Engineer: A loop phenylalanine sits among hydrophobic side chains at this site on PTS sugar transporter subunit IIA from Mammaliicoccus. Here are the sequences.

Target: MIQKFLYNHVLEENMALEQYSSFFSQYCSEHAFNYIEEPITKHQLYQLLIKQLSIKEEPCFEEKLKRQLRYREELSTVVFSDEVAVPHTAQPVGDYSSIAVALVPGGVYWNEQFPNIKLIIMLSPSKYNDNELKTIIDIIVNLIDSDDKISELMNCKDYNSFKNYMIGQYHK

Starting minibinder: MKLKYRRIRVESEVETKNGEIRRFSVTVVVAVNEDSDEIDDSYVILEVEFAVLKERHKILKEE

Predicted complex (target, then binder):
Amino acid sequence: MIQKFLYNHVLEENMALEQYSSFFSQYCSEHAFNYIEEPITKHQLYQLLIKQLSIKEEPCFEEKLKRQLRYREELSTVVFSDEVAVPHTAQPVGDYSSIAVALVPGGVYWNEQFPNIKLIIMLSPSKYNDNELKTIIDIIVNLIDSDDKISELMNCKDYNSFKNYMIGQYHK
Amino acid sequence: MKLKYRRIRVESEVETKNGEIRRFSVTVVVAVNEDSDEIDDSYVILEVEFAVLKERHKILKEE
């Protein structure tokens, strides 16, 4: 059965920049940020990001995360645009949302249609509705509207440069 | 846990650079709890946003 929904996407604009900056650091921490200049395969990248998201979690979290990422990708693509992929789980794995990021200026081969993915954002969403995570996702979408912004992002070689750039993209 | 899947048709709109309002629809496949026929609202919102924003991006790029 196909159900019909009308979706009206509205960015929540009342969050203060200071609150956004704090929530960004909470969801996307330094230990899960990567700037990778060397060639890396999609498989190697997934192993790295999954390990980073699993560091502070229960022993069973990593296997659950791997499985839920695989299940989600079997449903439909996680590629968002020619240069951006957003791997995420089919079902929640943990009680808290978390994000791992990789910037790969040389690109990651995903498949023949998307041979040059440069921004990878792996999401492990919690089972709770998380408006702060949605705000971060909306900032990411604003980035992909411009090839110049993706190119500028590839100059952010450390976490603080990356964080400051992403906060700067937040609309007040 | 075994995943059931449900298809959701979502309708939305986007304003192009020319100021034209383009209406579009996407079909979203979401996982649901096998023990209920109900969609998990929190996860559905994520998948709907991903699909709608991806389609909006595609439309705006084609201009």

How do they meet?

Analyst: That phenylalanine is target F80, touched by the binder helix's F50, L53 and K54. The binder's first strand pairs with the target's N-terminal stretch. Nothing here has been made or tested; all structures and outcomes are predictions. Each mutant is compared with the baseline, the best binder so far.

Engineer: Do R9→L in the first strand and L53→Q in the helix weaken binding?

Analyst: They strengthen it in the prediction, so this becomes the baseline. Q53 keeps target F80 and V141 and trades H9 for I137; glutamine's methylenes can still cover hydrophobic surface. Binder position 9 loses its backbone hydrogen bonds to target Q3 and F5. These contacts don't readily explain the gain.

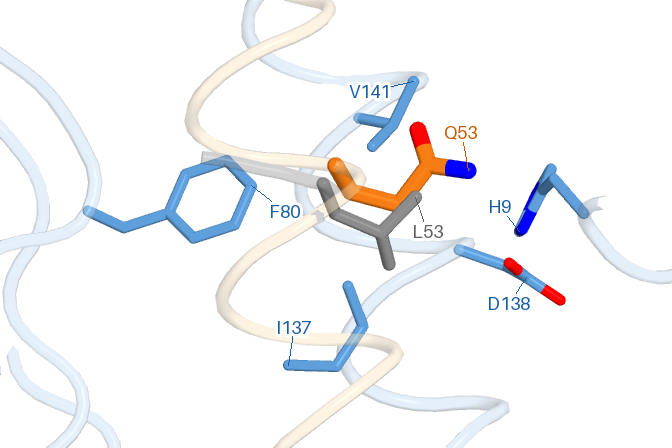
L53→Q near target H9, F80, I137 and V141, with the old side chain gray, the new orange and target residues blue. The close-ups each come from a single predicted structure, whose polar contacts are dashed; some don't hold up in repeat predictions, and the text doesn't count them.

Engineer: Would Y43→L and V52→S, both in the helix, bind less well than that?

Analyst: Yes, far less well by prediction, with no reliable placement. Y43 had hydrogen bonded to target T89 and Q91 while lying against A90, P92 and P125, and V52 had touched target Y7. Leucine lacks the ring and hydroxyl, a plausible cause, though serine also gives up hydrophobic surface.

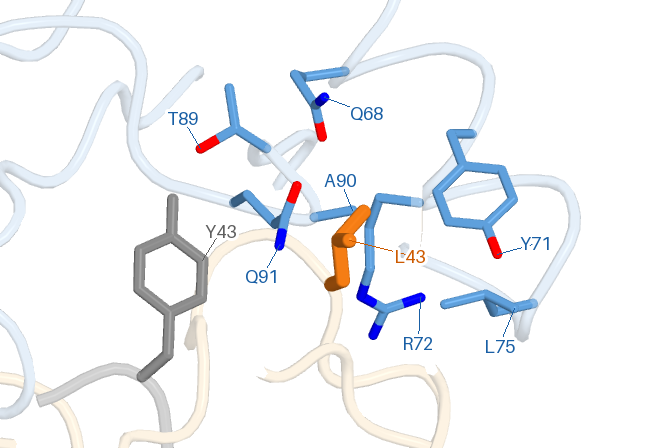
Y43→L laid onto the baseline pose, near target T89, A90 and Q91.

Engineer: Would R7→T in the first strand with F50→Y be preferred?

Analyst: No, the baseline is predicted to bind better. Binder position 7, previously unengaged, gains backbone hydrogen bonds to target M1 and Q3. Y50 keeps most of phenylalanine's neighbors and hydrogen bonds to the backbone of target V78, but binder V29 loses target L75. A hydroxyl may suit this largely hydrophobic pocket poorly.

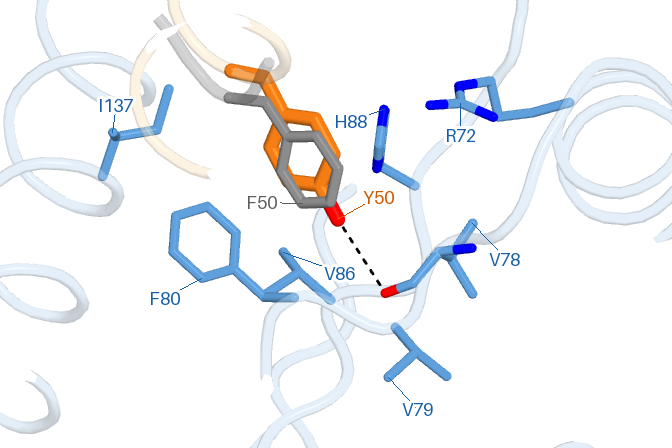
F50→Y among target V78, F80, V86, H88 and I137.

Engineer: I wonder whether I8→H and V10→L, in the first strand, make a weaker binder.

Analyst: Much weaker, as modelled, and its position becomes uncertain. I8 and V10 only grazed target Q3 and Y7, so lost contacts explain little. Replacing two beta-branched residues might unsettle the strand.

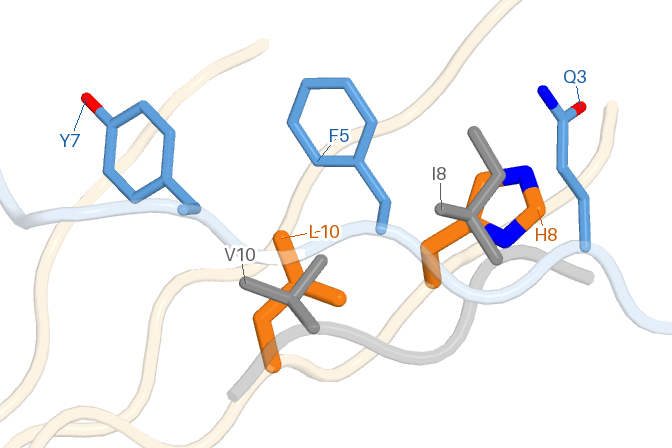
V10→L and I8→H laid onto the baseline pose, near target Q3, F5 and Y7.

Engineer: Does binding drop with E11→W in the strand and E49→D in the helix?

Analyst: Yes, the predicted drop is large, leaving no dependable pose. E11 had no stable contact, while E49 lay against target K134 and I137. Aspartate keeps the negative charge near target D138 with less reach and less helix propensity, but the bulky tryptophan could equally be responsible.

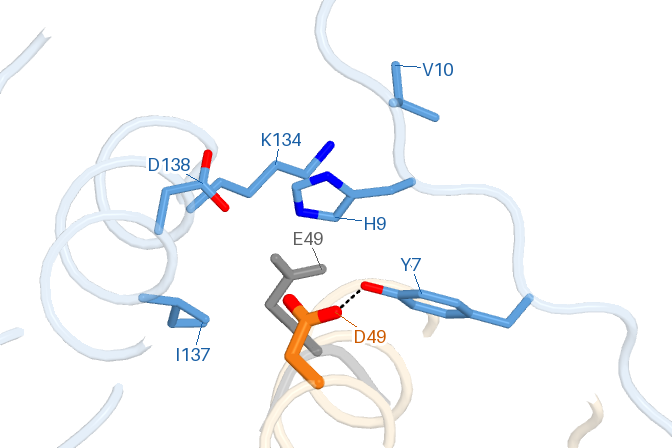
E49→D near target K134, I137 and D138.

Engineer: Would you favor E11→Q with the helix change K54→R?

Analyst: Yes, it is predicted to bind better, and both changes carry forward. Q11 forms a backbone hydrogen bond with target Y7. R54 keeps lysine's contact with target F80, adds T77 and hydrogen bonds to the backbone of V79. Arginine's broad, hydrogen-donating tip seems suited to this loop, though either change could account for the gain.

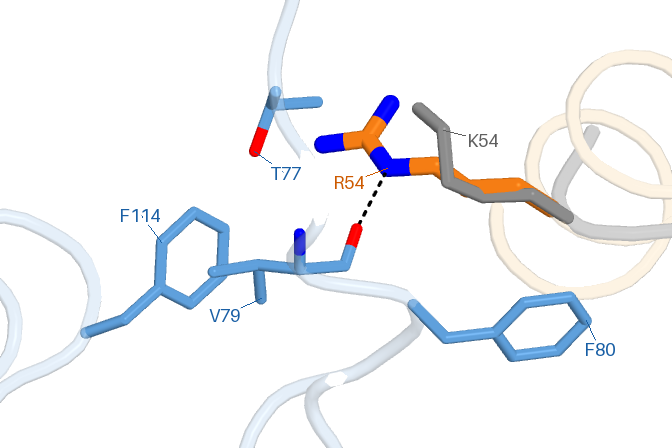
K54→R beside target T77, V79 and F80.

Engineer: Do L46→F and E55→Q, both helical, weaken this baseline?

Analyst: Yes, greatly, in the prediction. F46 adds target H88, L123 and P125 to leucine's L133 and I137, but the binder shifts and its Y43 loses hydrogen bonding to target T89. Position 55 engages nothing either way. The displacement may outweigh the added contacts.

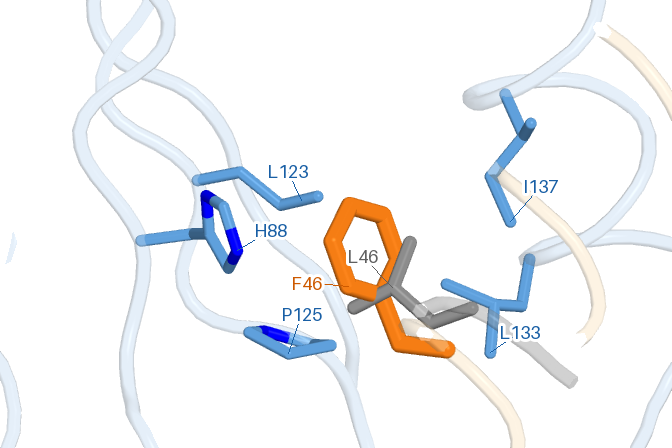
L46→F among target H88, L123, P125, L133 and I137.

Engineer: Would M1→H at the binder's tip with Q11→R bind less well?

Analyst: Yes, far less well as computed, without a trustworthy pose. M1 only brushed target Q68 and Y71. Q11 bonded to target Y7 through its backbone, which arginine shares, so the contacts leave this unexplained.

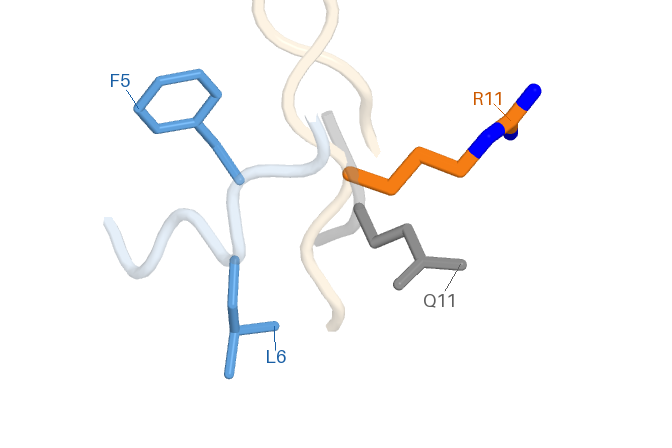
Q11→R laid onto the baseline pose, near target F5 and L6.

Engineer: Is A31→I in the second strand with E49→R preferable?

Analyst: No, the baseline has the better predicted binding. I31 keeps target A90 and reaches L75, but loses a backbone hydrogen bond to Q91. R49 turns the like-charge pairing with target D138 into a salt bridge, while dropping a hydrogen bond to Y7. Binder L46 and R54 also lose target L133 and T77, so the salt bridge may not cover the losses.

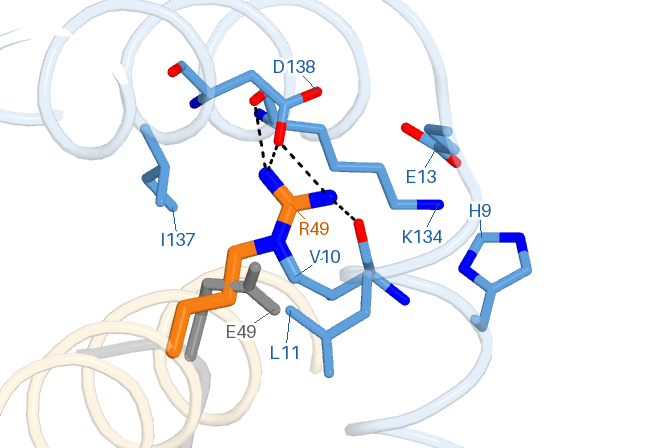
E49→R near target K134, I137 and D138.

Engineer: Might I8→M with E49→Y be a weaker binder?

Analyst: Not weaker, just equivalent in the prediction, so the baseline stays. M8 loses target F5. Y49 gives up the bond to target Y7, but lies along K134 and I137 and hydrogen bonds to D138. Gains and losses may cancel.

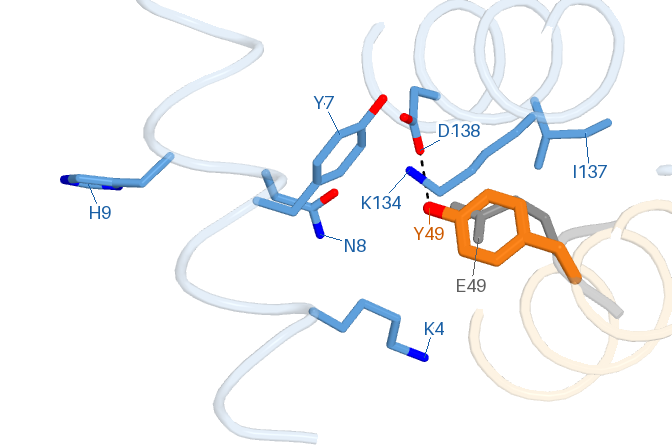
E49→Y near target Y7, K134, I137 and D138.

Engineer: Would I8→F with Q11→R bind less well?

Analyst: No, it is expected to bind better, and becomes the baseline. Neither new residue holds a stable contact, so their links to target F5 and Y7 go. Instead, binder R56 forms a salt bridge with target D145, and binder H57 meets D145 and hydrogen bonds to D147. The benefit looks indirect. R11 is evidently tolerable here, which points to M1→H or that particular pairing for the earlier loss.

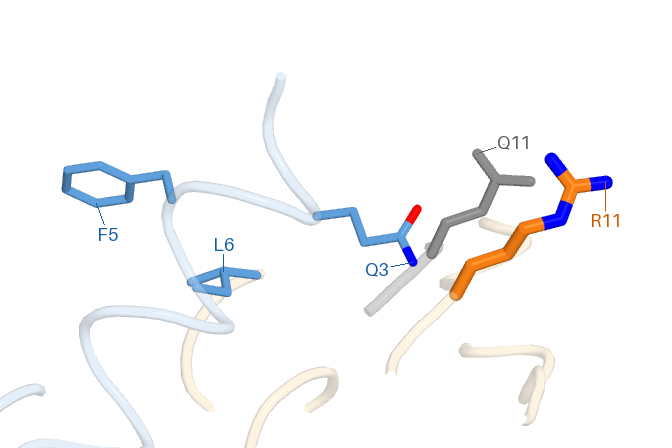
Q11→R near target Q3, F5 and L6.

Engineer: Would L3→V in the opening loop with V48→I in the helix be preferred?

Analyst: No, the prediction favors the baseline. Binder position 3 leaves target Y71 for Q91, and previously unengaged position 48 reaches target F5 and Y7. Meanwhile binder V29, A31 and V32 lose target L75, A90 and Q91, respectively. Loosening that region may be the cost.

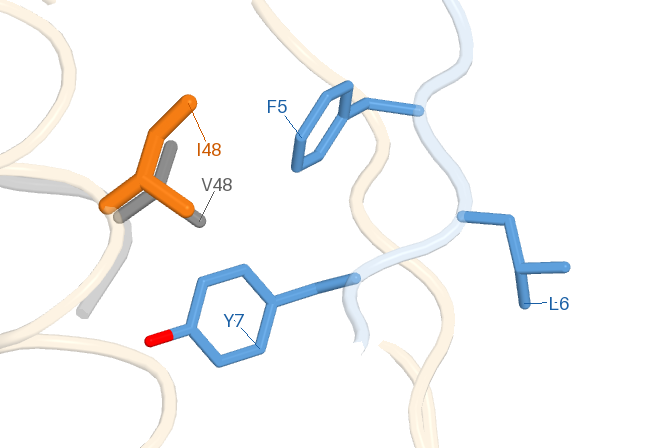
V48→I beside target F5, L6 and Y7.

Engineer: Does pairing R7→E with L46→F weaken binding?

Analyst: No, predicted binding is about equal, and the baseline stands. E7 only skims target I2 and Q3. F46 keeps target H88 and I137 and adds L123, L133 and K134, while binder R56 loses its salt bridge. So phenylalanine can fit here, and its earlier result probably depended on the accompanying change or baseline.

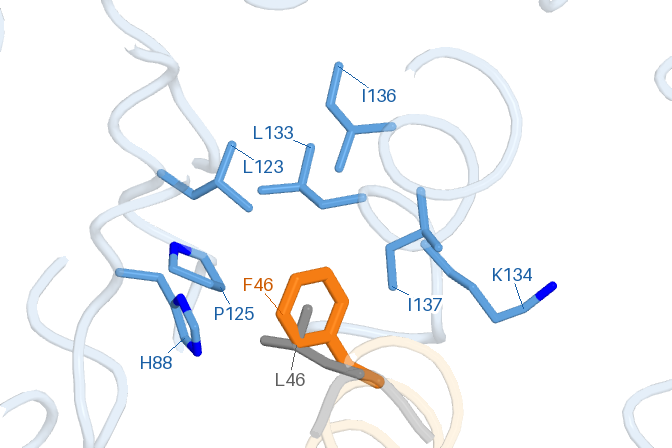
L46→F among target H88, L123, L133, K134 and I137.

Engineer: Would the loop change N33→D with V48→I bind less well?

Analyst: Yes, less well as modelled. Position 33 stays at the fringe of target Q91, and I48 finds no lasting partner. Binder V29 and V32 again lose target L75 and Q91. That recurrence casts suspicion on I48, although it never appears alone.

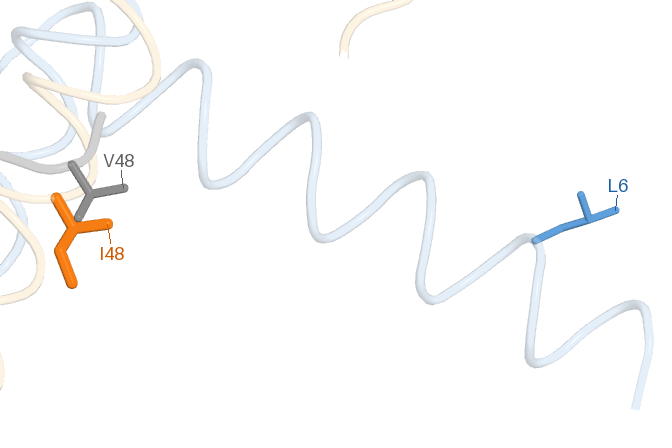
V48→I near target L6.

Engineer: Would you choose S12→W in the strand with H57→P in the helix?

Analyst: No, the baseline is predicted to bind far better. W12 loses serine's faint contact with target Y7. P57 loses target F80, D145 and D147, and binder K61 loses its salt bridges to target D82 and D147. Proline lacks the backbone hydrogen a helix needs, so it probably disrupts this end.

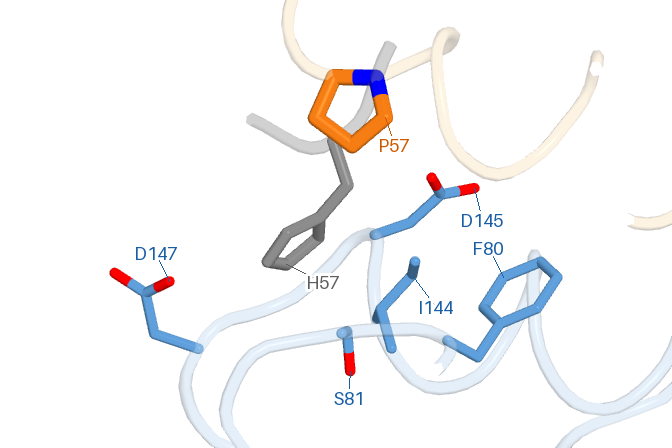
H57→P near target F80, D145 and D147.

Engineer: Do M1→Q and the helix change I45→K make a weaker binder?

Analyst: Just an equivalent one, by prediction, so neither is kept. Q1 loses a glancing contact with target Y71, and position 45 goes from grazing target K134 and I137 to grazing D130. Both look peripheral. Binder R56 and H57 lose their bonds to target D145 and D147, perhaps offset by F50 gaining target H88 and Q53 gaining I137.

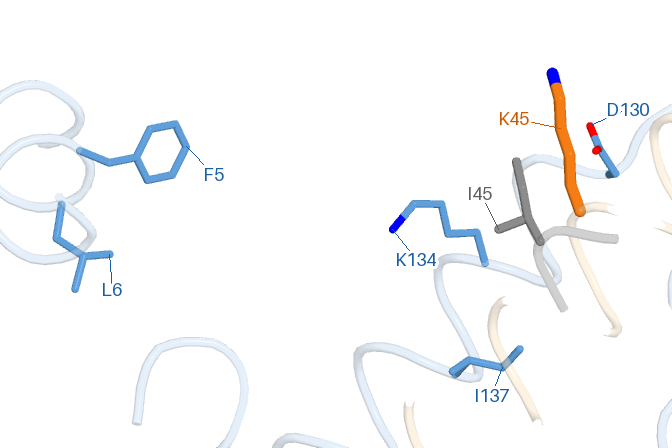
I45→K near target D130, K134 and I137.

Engineer: Which design comes out best?

Analyst: The one carrying I8→F, R9→L, E11→R, L53→Q and K54→R. It is predicted to bind far better than the start, with a confidently modelled interface.

Its sequence is: MKLKYRRFLVRSEVETKNGEIRRFSVTVVVAVNEDSDEIDDSYVILEVEFAVQRERHKILKEE

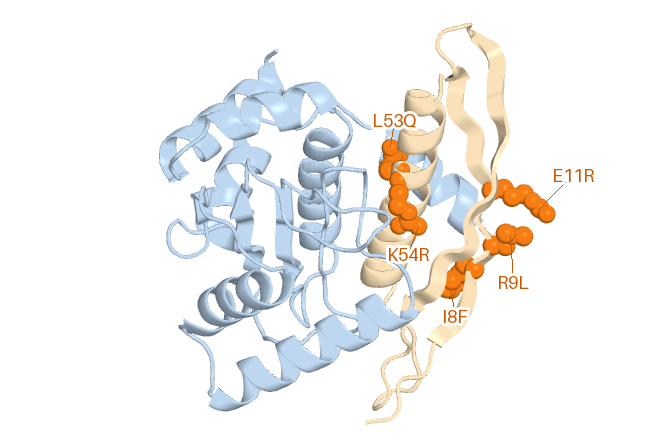
The final complex, with the target pale blue, the binder pale orange and side chains differing from the start as orange spheres.

Engineer: What does this target want from a binder?

Analyst: The predictions favor an intact helix with hydrophobic contacts in the middle and polar ones toward the ends, though paired changes make individual preferences tentative. Binder Y43 supplies a ring and hydrogen bonding at target T89 to P92, and binder E47 pairs with target R72 and H88. Binder position 46 suits leucine, or sometimes phenylalanine, against target H88 and I137. Binder F50 fills the pocket of target V78, F80 and V86, while the long polar Q53 and R54 also cover F80. Binder R56, H57 and K61 offer positive charge or hydrogen bonds to target D145, D147 and D82. Alongside, binder L3, Y5, V29 and A31 give hydrophobic cover to target Y71, L75 and A90.

The predictions argue against proline in the helix and, less firmly, leucine at binder position 43, tyrosine at 50 and isoleucine at 48. They give little reason to chase pairing with the target's N-terminus, or any new contact that costs established ones.